# Mutations in a nanobody against a bacterial AMMECR1 domain-containing protein

The target is a bacterial AMMECR1 domain-containing protein: MNGSLSIEKRRDLLHLARESIAARLTGEPTPALTTKDPLLAEKRGAFVTLTRRGELRGCIGYPLPLKPLADAVVEMAAAAAFEDPRFEPVTAEEMDDLHIEISVLTLPVPAEKPEDVVVGRHGIIVSQGGRKGLLLPQVPVEYGWKRETFLSHGCLKAGLPPDAWKKGARIEIFEAEVFGE

The starting nanobody, numbered sequentially along its chain, is: EVQLVESGGGVVQPGGSLRLSCAASGFTLRGSILVWYRQAAGIERELIASIVRGDRKYYVDSVKGRFTISRDNSENTMYLQMNSLRAEDTGLYYCAKLAGWEDDDFRNGEDIIYWGQGTLVTVSS

All structures and binding outcomes here are computed predictions, not experimental measurements.

1. The first design combines I33L in the binder's CDR1 with R107L in CDR3. It is predicted to bind more weakly than the starting nanobody, which remains the incumbent, the best design so far. One mutation reshapes a hydrophobic side chain and the other removes a positive charge, but neither binder is placed reliably enough for contacts to explain the loss.

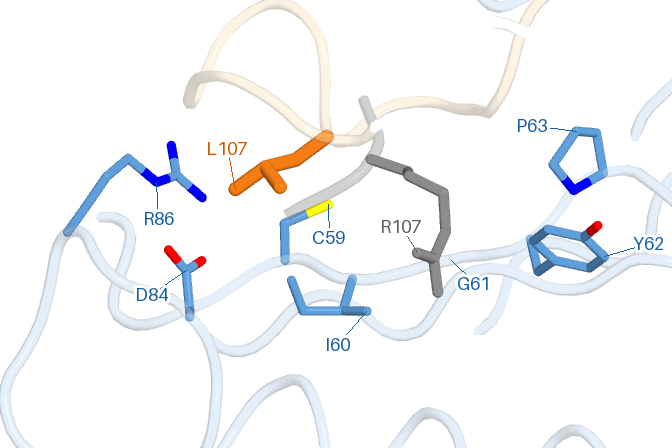
R107L is shown with the old side chain in gray, the new one in orange, and target residues including I60, Y62 and R86 in blue. Here and below, any dashes link polar atoms that lie close in one sampled model; the text follows the consensus of the predictions, so the two can differ.

2. After R53P in CDR2, the binder is expected to bind more loosely. Proline removes a charge and a backbone hydrogen-bond donor, and it may restrict the loop unfavorably. Without a dependable model of either complex, this is only an inference. R53 stays.

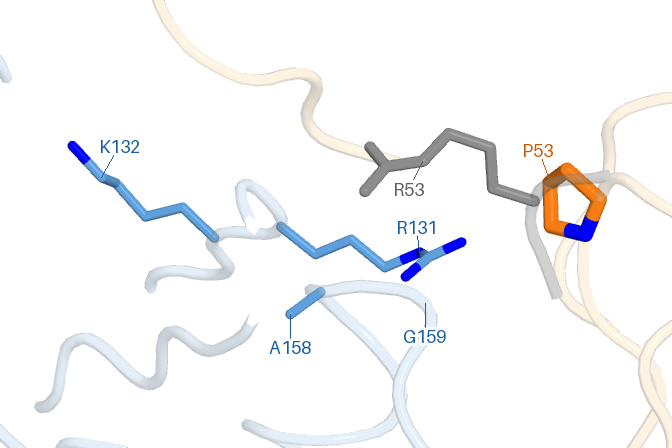
R53P is shown with target residues R131, K132, A158 and G159.

3. Predicted engagement of the target wanes with Y58R. This CDR2 mutation trades an aromatic ring for a flexible, positively charged chain. The binding geometry is uncertain before and after, so no particular contact can be blamed, and the incumbent stands.

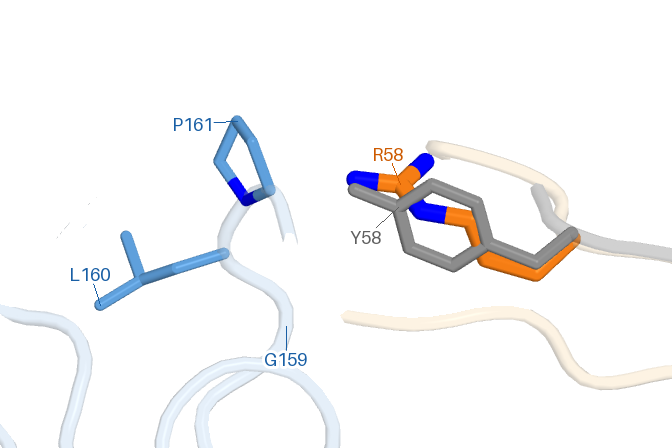
Y58R is shown near target G159, L160 and P161, with the old binder laid onto the new pose.

4. The next design carries Y58N and is predicted to bind more weakly than the incumbent. Again the binder has no settled position on the target. Since both a small neutral amide and a long cation fall short of tyrosine, the ring itself may matter. Y58 is retained.

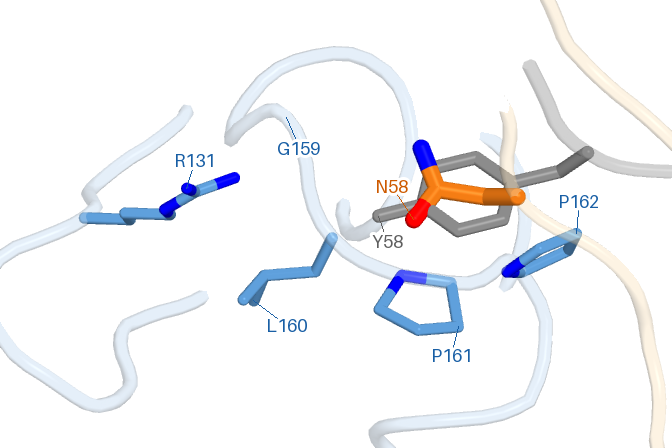
Y58N is shown with target R131 and the stretch from G159 to P162.

5. After N108W in CDR3, the binder is expected to bind tighter, and it becomes the incumbent. A well-defined complex now appears. W108 lies against target F47, P63 and L134, while its backbone hydrogen-bonds to the backbone of target G61. The broad indole ring plausibly anchors the loop by covering a hydrophobic patch that suits a small, polar asparagine poorly.

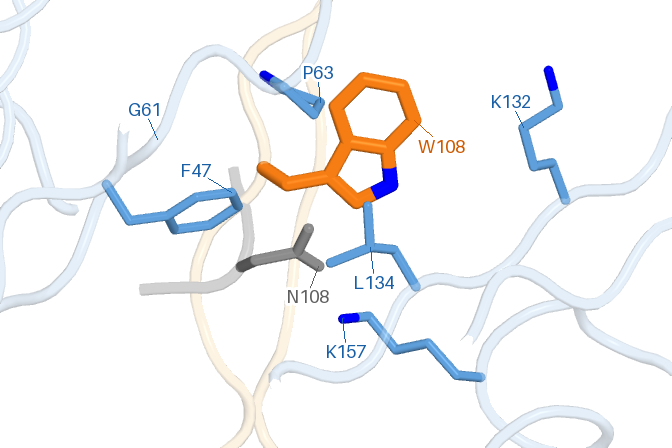
N108W is shown with target residues including F47, G61, P63 and L134.

6. Modelled engagement intensifies with L98N in CDR3, and the mutation is carried forward. Leucine rests against target H153, whereas asparagine only grazes target K157. Binder R107 also loses its packing against target I60. A polar side chain may be more comfortable beside histidine and lysine, but the contacts themselves do not explain the gain.

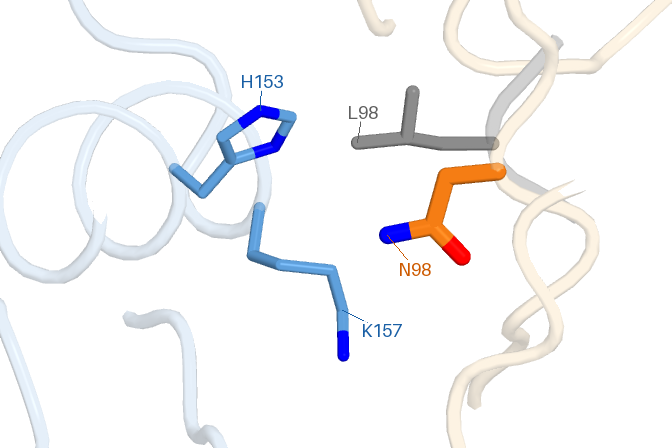
L98N is shown with target H153 and K157.

7. This design pairs Y58M in CDR2 with A99W in CDR3. It is predicted to bind more weakly than the incumbent and is set aside. Y58 hydrogen-bonds to the backbone of target G159 and lies along L160, P161 and P162; methionine, lacking the ring and hydroxyl, keeps only L160 and P161. W99 retains the backbone hydrogen bond to target R86 and adds packing against it.

Elsewhere, binder R53 loses its hydrogen bonds to the target backbone at K132, K157 and A158. Binder L47 gains contact with target S152, and binder D61 forms a salt bridge with target K167 but approaches the like-charged D163. The CDR2 losses may outweigh the gains, although neither mutation can be singled out.

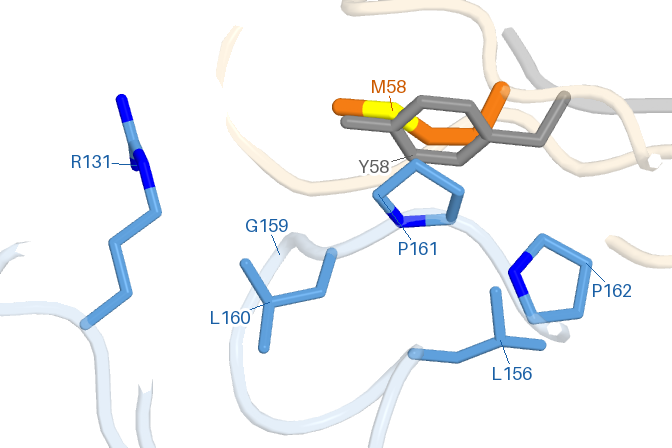
Y58M is shown with target residues including G159, L160, P161 and P162.

8. After I112G in CDR3, the binder is expected to bind far more loosely. Isoleucine fits against target L56, R86 and F87; with glycine, the binder can no longer be placed with confidence. Removing the side chain probably both empties a largely hydrophobic site and makes the loop more flexible. I112 stays.

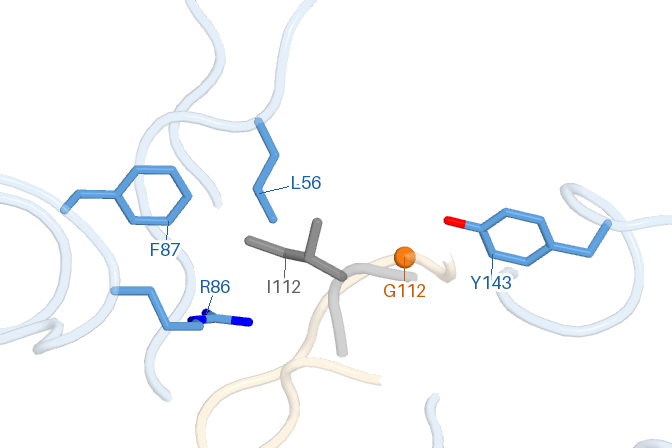
I112G is shown with target L56, R86, F87 and Y143.

9. Predicted engagement wanes sharply with R107L alone, so the incumbent stands. In CDR3, arginine leans on target M76 and forms a salt bridge with target E83. Leucine keeps M76 and adds target I60, but cannot pair with the acid. Binder R53 also loses packing with target A158, and binder I112 with target F87. Hydrophobic contact appears a poor substitute for the charge pair.

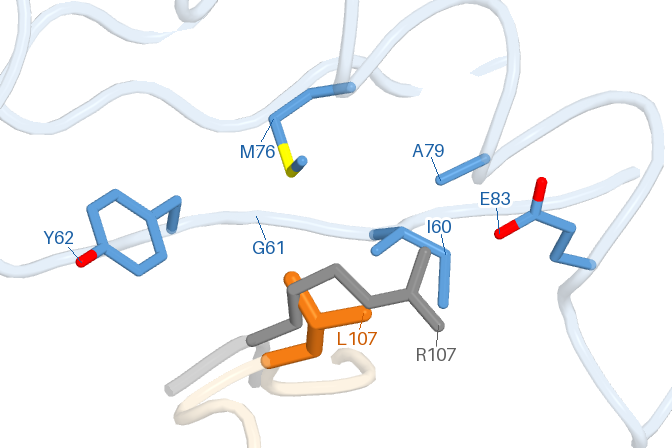
R107L is shown with target residues including I60, M76 and E83.

10. The W108R design is predicted to bind far more weakly than the incumbent. Tryptophan covers target F47, P63 and L134, whereas the arginine variant has no reliable binding geometry. Together with the asparagine result, this suggests that the patch needs a nonpolar face, which a long charged side chain cannot supply. W108 is retained.

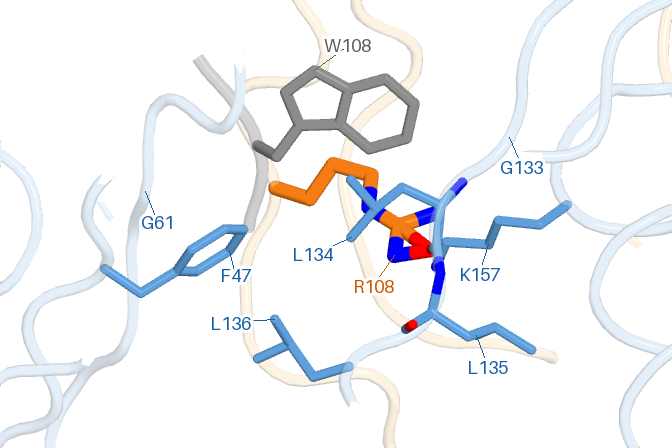
W108R is shown with target residues including F47, G61, L134 and K157.

11. After I33L in CDR1 and D105E in CDR3, the binder is expected to bind tighter, and both mutations are carried forward. Leucine sits against target L156 and K157, as isoleucine does, and glutamate brushes target Y62 as lightly as aspartate. These conservative changes may refine the fit, but the contacts reveal neither the cause nor the mutation responsible.

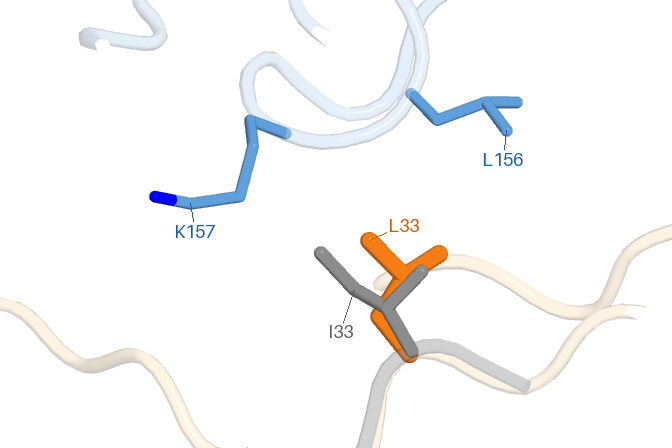
I33L is shown with target L156 and K157.

12. Computed engagement intensifies with E110A in CDR3, giving a new incumbent. Glutamate contacts target C59, L136 and Q138 and hydrogen-bonds to Q138, but lies close to the negative charge of target E142. Alanine nestles against target F47 and C59, preserving the hydrogen bonds from its backbone to target R86 and the C59 backbone. Relief of charge repulsion plausibly outweighs the lost contacts, which include the packing of binder D111 against target L135 and K157.

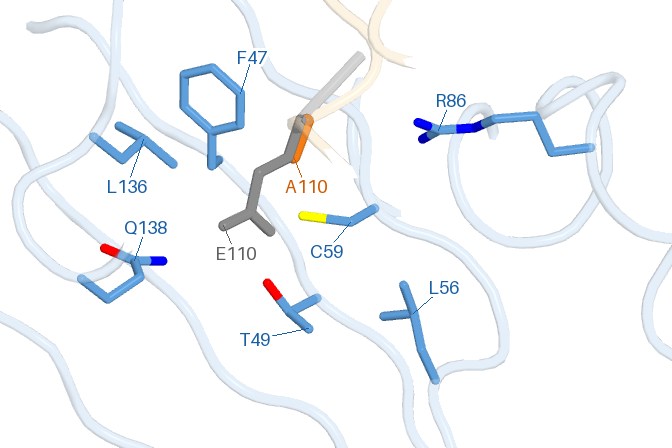
E110A is shown with target residues including F47, C59, R86 and Q138.

13. R107L is now evaluated on the updated incumbent. The design is predicted to bind far more weakly and is dropped. Leucine still meets target M76, but the salt bridge to target E83 disappears. Binder D111 regains packing with target K157, while binder L33 loses it with target H153. A large penalty in this background too strengthens the inference that the charge pair matters.

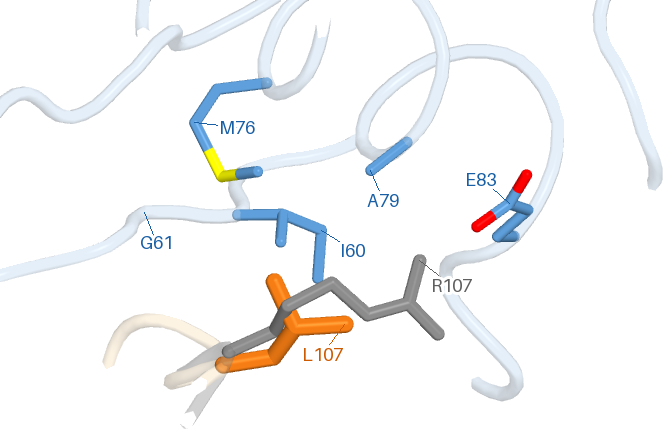
R107L is shown with target I60, G61, M76, A79 and E83.

14. After N98D in CDR3, the binder is expected to bind tighter, and it becomes the incumbent. By this stage asparagine hydrogen-bonds to target H153, and aspartate does the same. Framework residue E44 of the binder exchanges a salt bridge with target K146 for a hydrogen bond to target T149, and binder D111 gains packing against target K157. The negative charge may suit the neighborhood of H153 and K157, although D98 forms no modelled salt bridge.

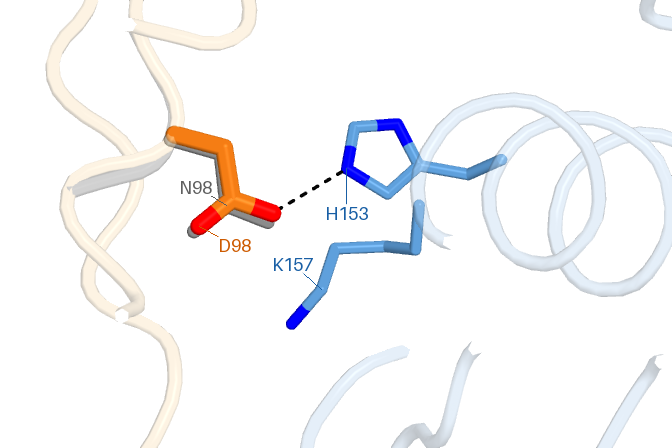
N98D is shown with target H153 and K157.

15. With R53S in CDR2 and W108F in CDR3, predicted engagement persists essentially unchanged, and the incumbent stays. Serine makes no lasting target contact, giving up arginine's hydrogen bonds to the backbone of target K157 and A158. Phenylalanine reproduces tryptophan's contacts with target F47, P63 and L134 and the backbone bond to G61. A smaller aromatic ring seems adequate and the R53 bonds dispensable, though opposing effects could be cancelling.

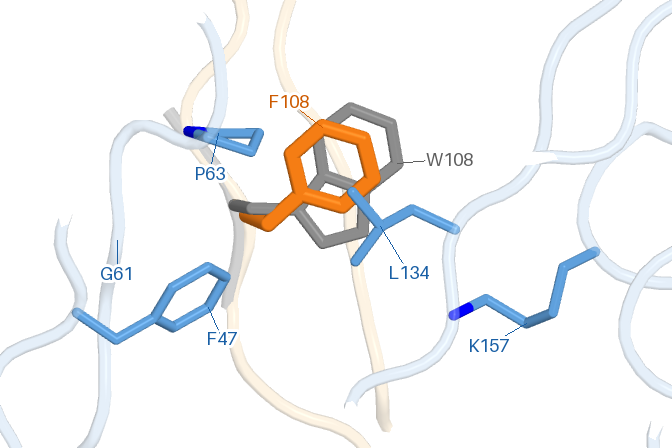
W108F is shown with target F47, G61, P63, L134 and K157.

16. This design combines G109D and I113N in CDR3. It is predicted to bind far more weakly than the incumbent, and neither mutation is kept. G109 skims target C59, I60 and R86, while I113 lies against target Y143, W145 and H153 and hydrogen-bonds through its backbone to Y143. The variant has no dependable placement. Aspartate may crowd the loop, asparagine may suit the aromatic patch poorly, or both may contribute.

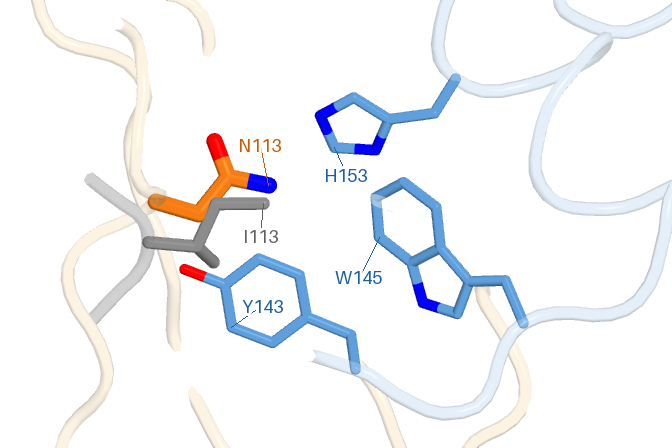
I113N is shown with target Y143, W145 and H153.

17. After R107Y and I113M in CDR3, the binder is expected to bind far more loosely, so the incumbent stands. Methionine preserves isoleucine's contacts with target Y143, W145 and H153. Tyrosine spreads over target I60, M76 and A79 but forfeits the salt bridge to E83. Given the R107L results, that loss is the likelier cause, although I113M is not tested alone.

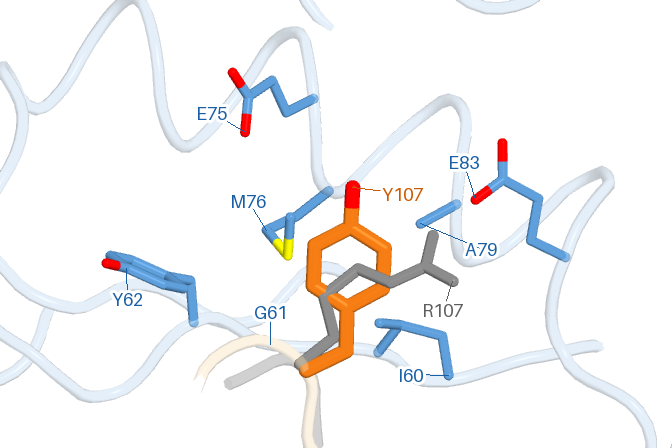
R107Y is shown with target residues including I60, M76, A79 and E83.

The best design overall is design 14, which differs from the start by I33L, L98D, D105E, N108W and E110A. It has a confidently modelled interface and is predicted to bind far more strongly than the starting nanobody.

Its sequence is: EVQLVESGGGVVQPGGSLRLSCAASGFTLRGSLLVWYRQAAGIERELIASIVRGDRKYYVDSVKGRFTISRDNSENTMYLQMNSLRAEDTGLYYCAKDAGWEDDEFRWGADIIYWGQGTLVTVSS

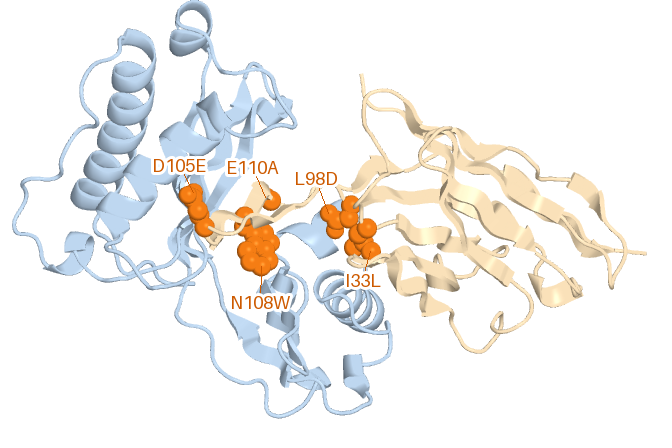
The whole final complex shows the target in pale blue, the binder in pale orange, and the side chains that differ from the start as orange spheres.

Against this target, the predictions favor an interface carried mainly by CDR3. Binder position 108 needs an aromatic ring, tryptophan or apparently phenylalanine, over target F47, P63 and L134. Arginine at 107 pairs with target E83, and isoleucine at 112 fits against target L56, R86 and F87. A hydrophobic residue at 113 appears to suit target Y143 and W145, though that evidence comes from paired mutations. Among the residues tried, aspartate does best at 98, beside target H153, and small, neutral alanine at 110. Outside CDR3, tyrosine is favored at 58, and binder L33, L47, S50 and V52 gather around target L156.

The predictions disfavor asparagine or arginine at binder positions 58 and 108, proline at 53, glycine at 112, and an acid at 110 near target E142. They also consistently penalize trading the charge at 107 for hydrophobic contact.